A patch of exposed hydrocarbon with charges scattered around it poses a double problem for a binder: it has to cover the greasy side chains closely while finding partners for the polar groups that it takes away from water. Here that patch belongs to a phage tail protein from the Klebsiella/Raoultella group, possibly a single domain of it, and spans several strands and the end of a helix. The binder is an 81-residue miniprotein. All structures and effects on binding come from a prediction model, so they are plausible estimates and none has been measured.

Target sequence: MSFTIKKKVTPIKVYHTLQGAAIAGDSEEISVVYEVTSILSLSDLVGVAEYTVTPEGAAMSGRGELPFVYSGTGNPLEEAEKELKEGLL

Starting binder: GKYTASLWVYPNGKLFALIRDSNGRVVAYARLELKDKDVEEVTADFEFIANGKPERVKLRFDVKDADPDSITRYREVFELN

Co-folded model of the target and the binder:
């Protein structure tokens, strides 16, 4: 399950061949896809889920974790997604 | 025993806190909300059973470096007798 948010971000350009020297880029607005990918733990209806964060055109996704309360029925990934979406919006 | 407390701070000012025991079991959780956007400290009060006894724990988190555009997580370890 996934959802998309447009975010204003300021990237950093990293020059790998210059020993990792970095320059701040200009602010930009991009679409970012969030996806809850797994349930890391679920104990007595309190869970922690893992999610990915994928800016448009990214070669690699970021990762994060969030807590949620599971209702006890249905797909816990969907309930974690609801928590993530509500916390970001 | 040792306990780990976690606090997630969301960009919209909502908070989620939980406490785990040394076995990783969640013994308490709470949903909270920041009252003001310039709050620098969050205090959370918990009640749970520890070693067969009711315990009350007050935790304080310094949140002034929370990212307004992302989810920031804080973690603290504490012990109860």
């Amino acid at each position: 399950m996934s959802f998309t948010i447009k975010k204003k971000v300021t990237p950093i350009k990293v020059y790998h061949t210059l020993q990792g020297a970095a320059i701040a880029g200009d602010s930009e607005e991009i679409s970012v896809v969030y996806e809850v990918t797994s349930i890391l733990s679920l104990s007595d209806l309190v869970g922690v889920a893992e999610y990915t964060v994928t800016p448009e055109g990214a070669a690699m996704s970021g990762r994060g974790e969030l807590p949620f309360v599971y209702s006890g029925t249905g797909n816990p990934l969907e309930e974690a997604e609801k928590e993530l979406k509500e916390g970001l919006l | 025993g040792k306990y780990t407390a976690s606090l997630w701070v969301y960009p919209n000012g909502k908070l989620f806190a939980l406490i785990r025991d040394s076995n990783g079991r969640v013994v308490a959780y709470a949903r909270l909300e920041l009252k003001d956007k310039d709050v620098e400290e969050v205090t959370a009060d918990f009640e749970f059973i520890a070693n067969g006894k009711p315990e009350r724990v007050k935790l304080r988190f310094d949140v002034k470096d929370a990212d307004p555009d992302s989810i920031t997580r804080y973690r603290e370890v504490f012990e109860l007798n």

Each step mutates the reference, meaning the best design so far, and is compared with it. Mutations always refer to the binder.

The first step is W8P+N12H. Trp8, in the binder's first strand, lies against target Leu66 and Pro67 and hydrogen-bonds to the backbone of Glu65, while loop residue Asn12 bonds to the backbone of target Glu86. Predicted affinity falls sharply, and the starting design remains the reference. The variant cannot be placed reliably on the target. Proline removes a large ring and tends to disrupt strands, which makes it a suspect, but the histidine may contribute.

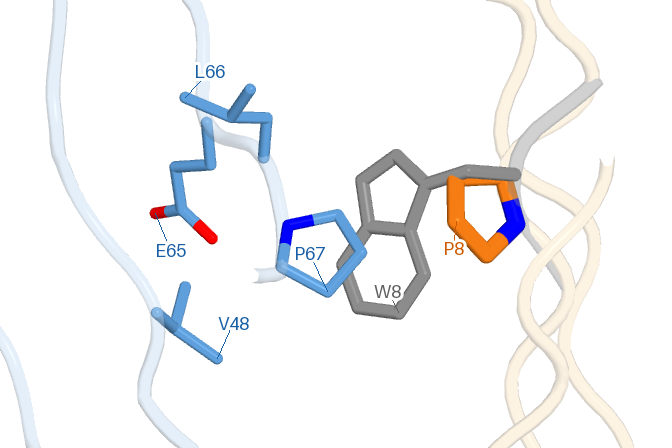
W8P, overlaid on the earlier design's pose near target Val48, Glu65, Leu66 and Pro67, with the old side chain gray, the new one orange and target residues blue. Throughout, dashed lines are the polar contacts of just the one model drawn; a bond that most other predictions lack is treated as absent in the text.

Next comes R20Y+D69N. Arg20, in the binder's second strand, hydrogen-bonds to target Ser41, and the backbone of loop residue Asp69 bonds to target Lys7. Predicted binding is essentially unchanged, and neither mutation is kept. Asn69 preserves the backbone bond, which needs no particular side chain. Tyr20 only grazes target Val48, but new contacts from binder Leu18 and Val26 may offset the lost bond.

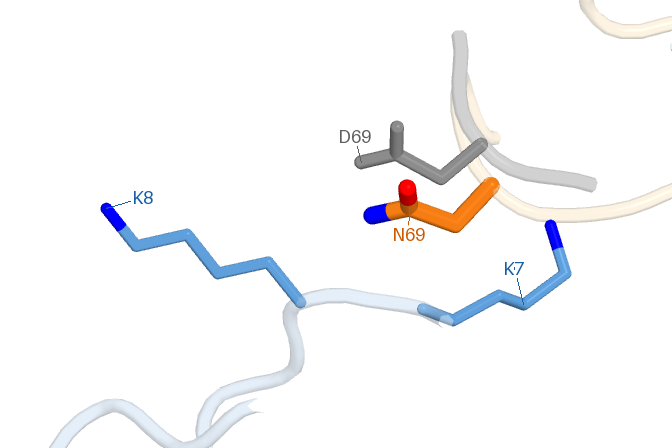
D69N beside target Lys7 and Lys8.

F16L+R31K alters the binder's second and third strands. Phe16 rests on target Pro67, Phe68 and Val69, and Arg31 forms a salt bridge with target Glu83. The pair is predicted to weaken binding greatly and is discarded. Lys31 keeps the bridge, and binder Lys14 joins it, but Leu16 reaches only Pro67. Reduced hydrophobic coverage is a likely cost, though this step cannot separate the mutations.

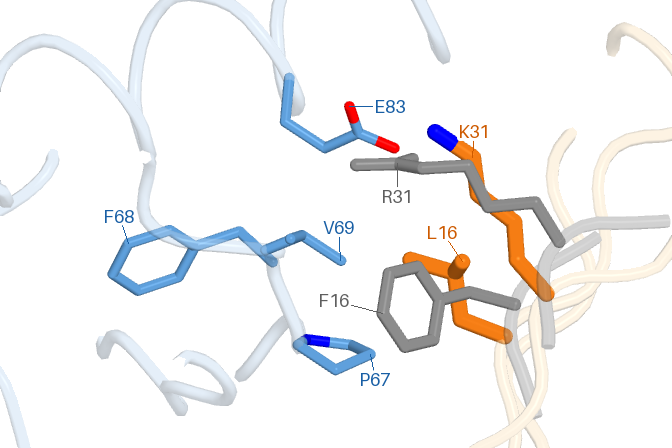
F16L+R31K with target Pro67, Phe68, Val69 and Glu83.

Both mutations in G1S+Y10F fall in the binder's first strand, where Gly1 has no lasting target contact and Tyr10 lies against target Gly87. This variant outperforms the reference in silico and replaces it. Ser1 stays clear of the target, while Phe10 touches Leu66 and Pro67 as well as Gly87. Binder Asn12 gains a backbone-to-backbone bond with Gly87, and binder Arg31 and Ile71 reach target Val69 and Tyr51. Shedding the hydroxyl plausibly lets the ring settle into nonpolar surroundings, although Y10F is not tested alone.

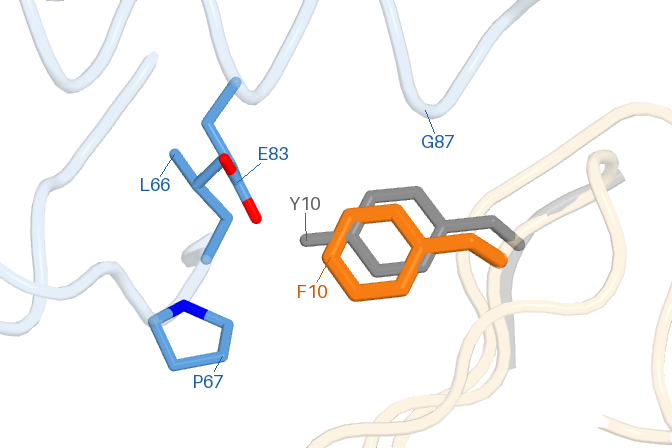
Y10F among target Leu66, Pro67, Glu83 and Gly87.

P11R+Y29F changes binder Pro11, a loop residue touching target Leu88, and Tyr29, which covers target Val46 and Val69 from the third strand. Predicted affinity is much lower, so the reference stands. Arg11 bonds to the backbone of target Gly87 and Leu88, but binder Asn12 loses its bonds to Glu86 and Gly87, and Phe29 no longer reaches Val69. The loop may need proline's rigidity, or the hydroxyl may help position the ring at 29.

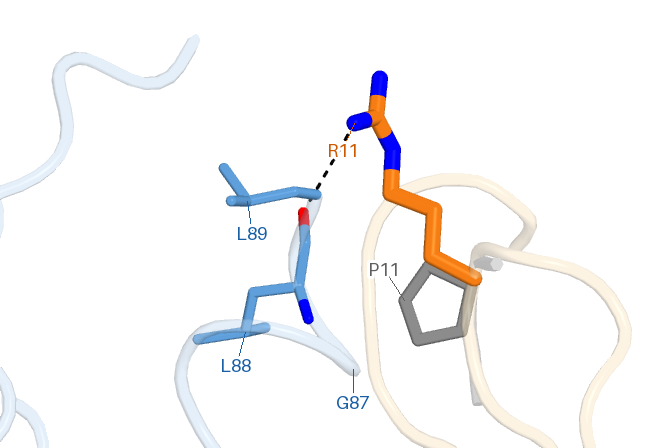
P11R next to target Gly87, Leu88 and Leu89.

R73K acts alone in the binder's sixth strand, where Arg73 forms a salt bridge with target Glu65. It is predicted to improve binding and joins the reference. Lys73 retains the bridge and also lies against the glutamate, as binder Trp8 now does, while the backbone of binder Val26 bonds to target Ser43. The slimmer lysine probably permits a closer fit with the same charge.

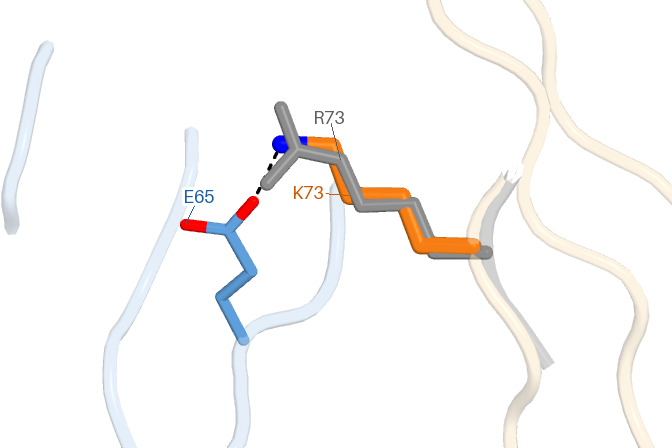
R73K facing target Glu65.

Farther along that strand, V77D+E79D replaces two binder residues with no persistent target contact. Predicted affinity holds about level, and the pair is left behind. Neither aspartate engages the target, which probably explains the indifference.

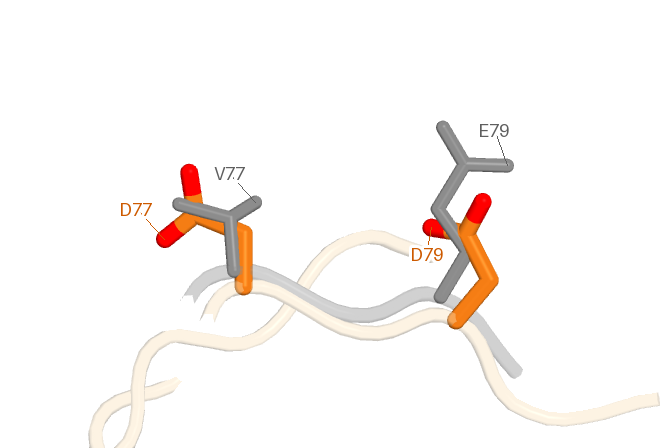
V77D+E79D, with no target residue near enough to draw.

In F16Q+R31F, binder Phe16 starts out covering target Val46, Pro67, Phe68 and Val69, while Arg31 touches Val69 and pairs with Glu83. The variant badly underperforms in silico and is dropped. Gln16 hydrogen-bonds to Glu83 but retains only Pro67 from the nonpolar patch, and Phe31 finds no stable partner. Binder Trp8 and Val26 lose contacts too. A polar bond appears to be poor compensation, and a ring at 31 does not stand in for the one at 16.

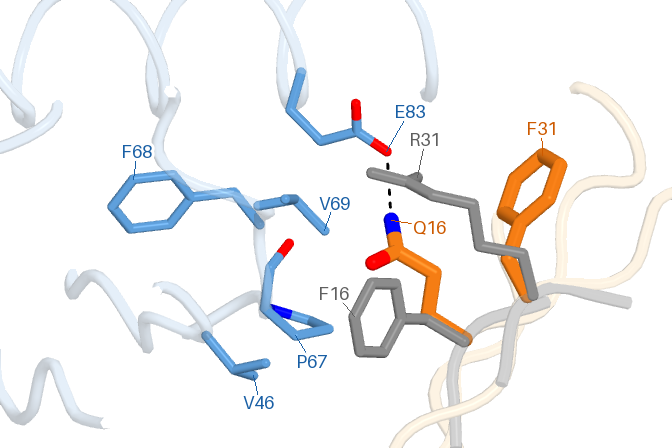
F16Q+R31F with target Val46, Pro67, Phe68, Val69 and Glu83.

F10V+L18T involves binder Phe10, seated on target Leu66, Pro67 and Gly87, and Leu18, which brushes target Val46 and Val48 from the second strand. A steep fall in predicted affinity rules the pair out. No dependable bound arrangement emerges, so contacts cannot locate the cause. Shrinking both side chains may leave too little nonpolar surface to seat the binder.

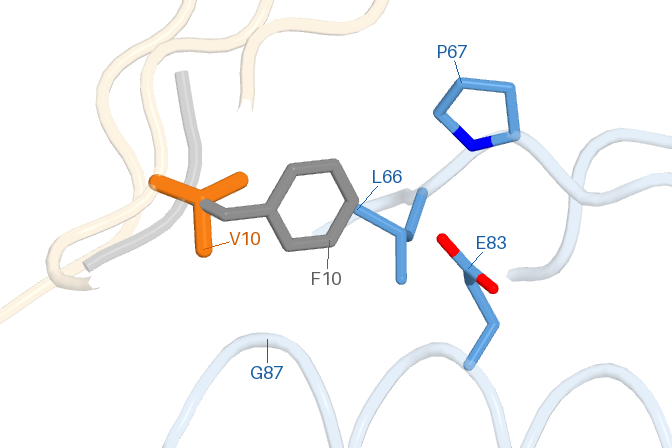
F10V near target Leu66, Pro67, Glu83 and Gly87.

R31N is a single change to the binder arginine that touches target Val69 and pairs with Glu83. It makes little difference to predicted binding and is not adopted. Asn31 only skims Val69, while binder Lys14 takes over the salt bridge. Arginine therefore seems dispensable here, at least with another cation nearby, which points toward position 16 as the larger problem in the earlier pairs.

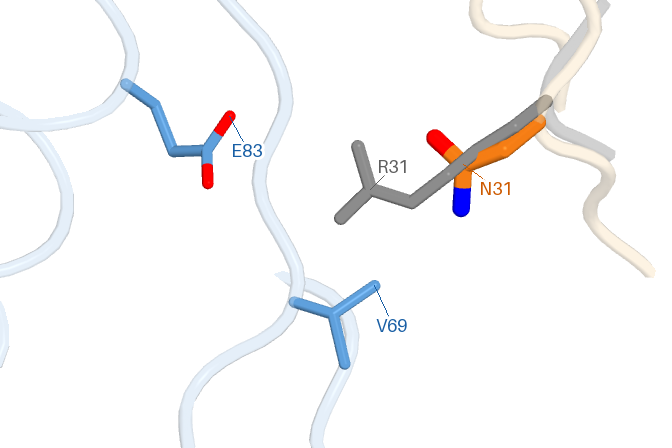
R31N beside target Val69 and Glu83.

K14N+Y74F changes the binder's second and sixth strands, at residues that have no regular target contact in the reference. Predicted affinity rises, and both mutations are carried forward. Neither new side chain engages the target, and binder Trp8 even loses its contact with Leu66. The contacts do not explain the gain, nor can it be assigned to one mutation.

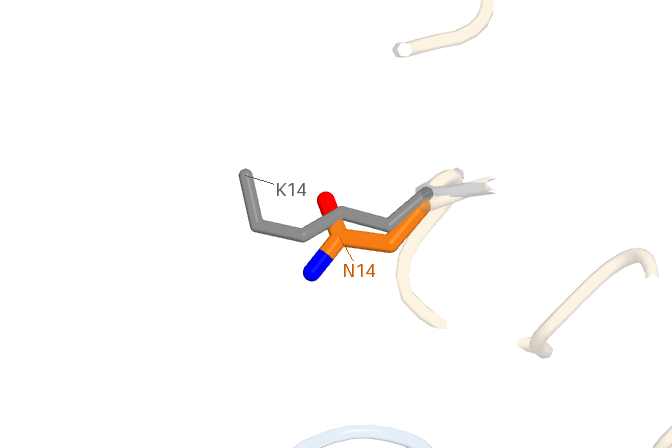
K14N, with no target residue close enough to show.

F16L now appears by itself, replacing the binder ring that spans target Val46, Pro67, Phe68 and Val69. It is predicted to impair binding, so Phe16 stays. Leu16 touches Pro67 and Phe68 but misses both valines, and the polar links from binder Trp8, Arg25 and Val26 to target Glu65, Asp44 and Ser43 disappear. Being hydrophobic is apparently not enough: the broad ring seems to set how the rest of the binder sits.

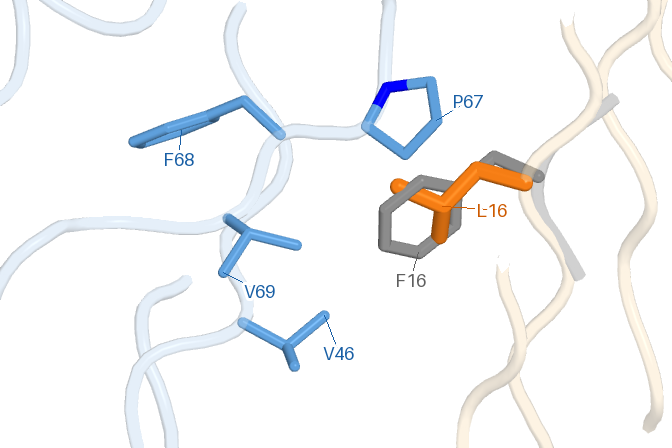
F16L against target Val46, Pro67, Phe68 and Val69.

E47D+L59V shortens side chains in the binder's fourth and fifth strands, neither in sustained contact with the target. The variant performs much like the reference in silico and is set aside. Both replacements remain off the interface, so they probably have little influence on it.

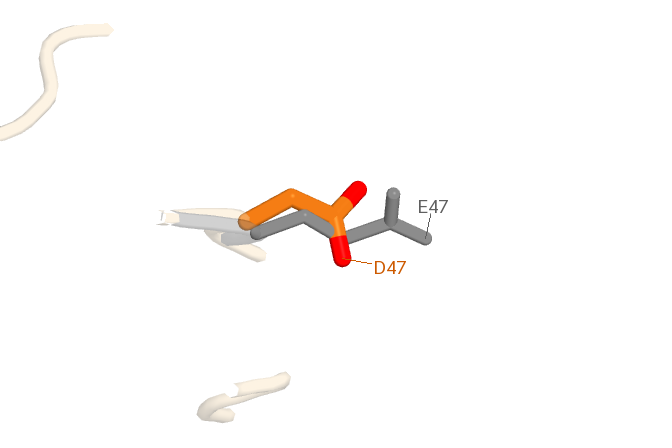
E47D, with no target residue within drawing range.

E55R+L59V pairs the same valine with a charge reversal at binder Glu55, another fifth-strand residue without a target partner. Predicted affinity hardly moves, and the reference is retained. Arg55 finds no partner either, and a renewed contact between binder Arg31 and target Val69 brings no evident benefit.

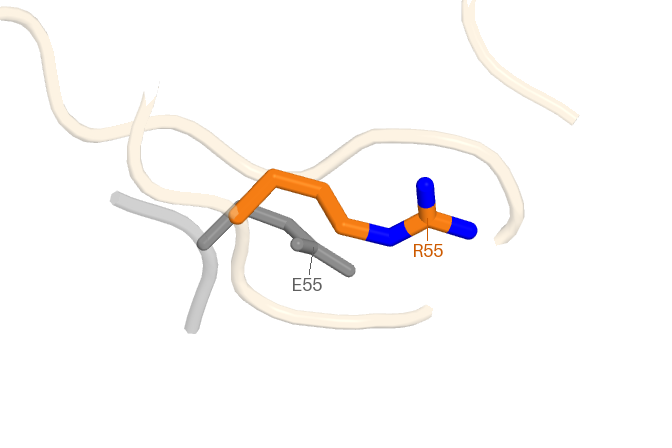
E55R, shown without target residues because none is close.

F10L+P11N changes binder Phe10, on target Leu66, Pro67 and Gly87, and its neighbor Pro11, on Leu88. The combination is predicted to weaken binding severely and is rejected. Leu10 keeps only Gly87. Asn11 still touches Leu88 and adds a backbone bond to Gly87, but binder Arg25 and Val26 lose hold of target Asp44 and Ser43. Smaller side chains at 10 and replacements for Pro11 have each accompanied large predicted losses, so ring coverage and loop rigidity are both plausible explanations.

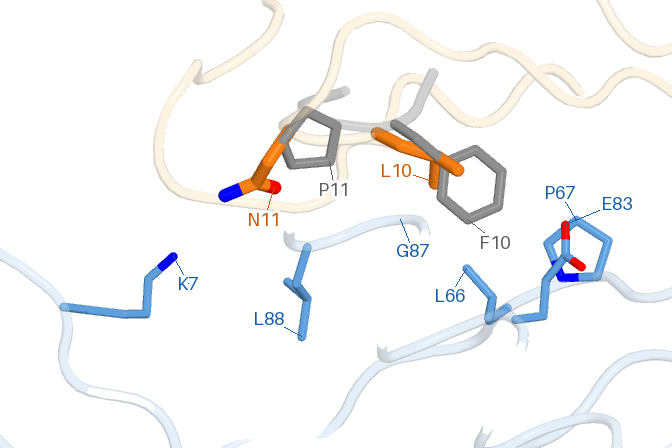
F10L+P11N with target Leu66, Pro67, Gly87 and Leu88 among the residues drawn.

R20Y+V26Q replaces binder Arg20, bonded to target Ser41, and loop residue Val26, which touches target Ser43 and Val46 and bonds to Ser43 through its backbone. Predicted affinity is lower, and neither is kept. Tyr20 again merely grazes Val48. Gln26 hydrogen-bonds to Ser43 and the backbone of Val46, yet the salt bridge from binder Arg25 to target Asp44 breaks and binder Phe10 leaves Pro67. Since R20Y was tolerated in another pairing, the longer, polar glutamine is the likelier cause, though it is not isolated.

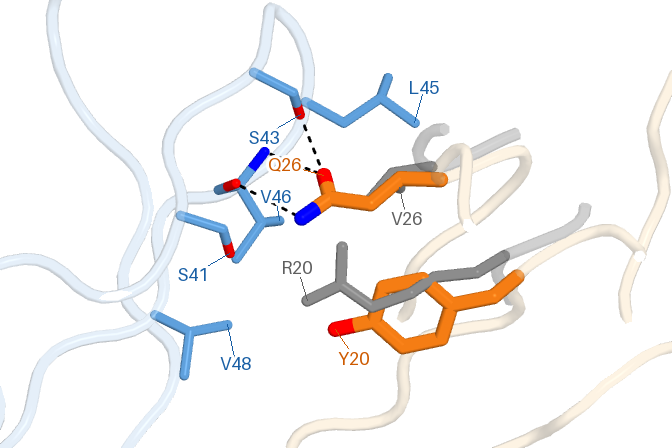
R20Y+V26Q near target Ser41, Ser43, Val46 and Val48.

E47D+E55R combines mutations at two binder glutamates that make no consistent target contact. Predicted binding stays about the same, as does the reference. Asp47 and Arg55 also stay off the target, in keeping with their earlier behavior.

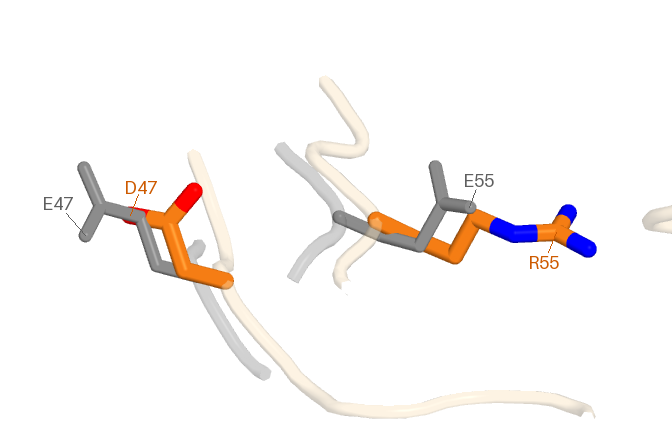
E47D+E55R, with no target residue near enough to appear.

N12V replaces the binder asparagine that touches target Gly87 and hydrogen-bonds to the backbone of both Glu86 and Gly87. The variant underperforms in silico and is not taken up. Val12 keeps the backbone bond to Gly87 and adds contact with Leu88 and Leu89, but the bond to Glu86 is gone. Backbone carbonyls at a helix end lack their usual partners, so an amide donor probably suits this spot better than extra hydrocarbon.

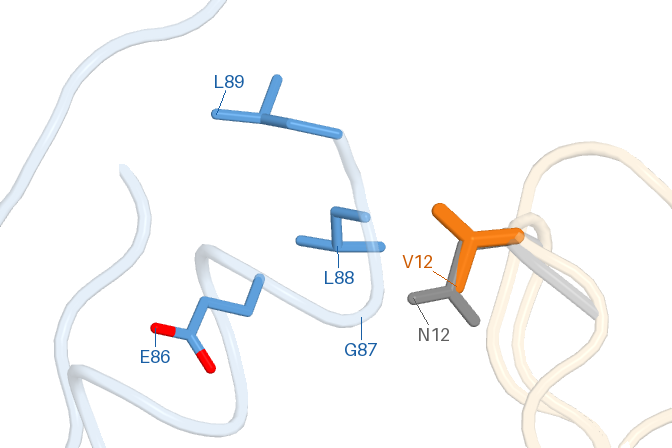
N12V beside target Glu86, Gly87, Leu88 and Leu89.

The best design overall carries G1S+Y10F+K14N+R73K+Y74F. Its predicted affinity is far higher than that of the starting binder, and its interface is modelled with confidence.

Final binder: SKYTASLWVFPNGNLFALIRDSNGRVVAYARLELKDKDVEEVTADFEFIANGKPERVKLRFDVKDADPDSITKFREVFELN

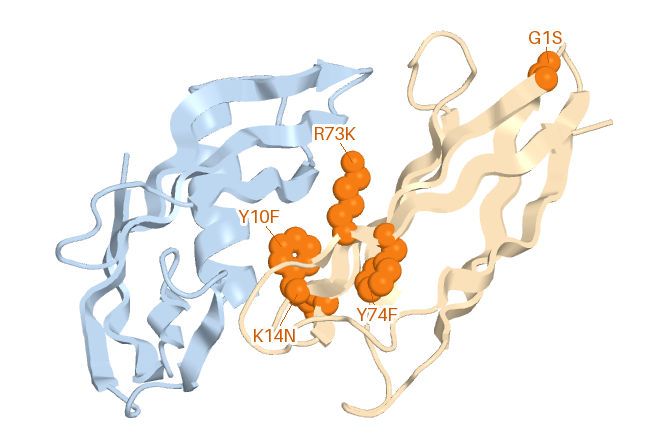
The whole final complex, with the target pale blue, the binder pale orange and side chains that differ from the start as orange spheres.

For this target, the predictions favor broad aromatic side chains over the nonpolar strand surface. Binder Phe16, spanning target Val46 and Pro67 through Val69, has the most direct support. Phe10 over Leu66, Pro67 and Gly87, Trp8 over Val48, Glu65 and Pro67, and Tyr29 over Val46 and Val69 complete the cover, though their evidence comes from paired mutations.

Around those rings, the predictions favor a compact lysine at binder position 73 for target Glu65 and an asparagine at 12 for the backbone at the helix end. They also lean toward keeping Pro11 against target Leu88 and a small nonpolar residue at 26, beside the salt bridge from binder Arg25 to target Asp44. Binder positions 20, 31 and 69 appear more forgiving, although removing the charge at 31 was tolerated only with Lys14 present. Most changes away from the interface are neutral in silico, but Asn14 and Phe74 together bring an unexplained predicted gain. The changes to avoid are those that shrink the central rings, trade nonpolar coverage for new hydrogen bonds, or remove the amide at the helix end.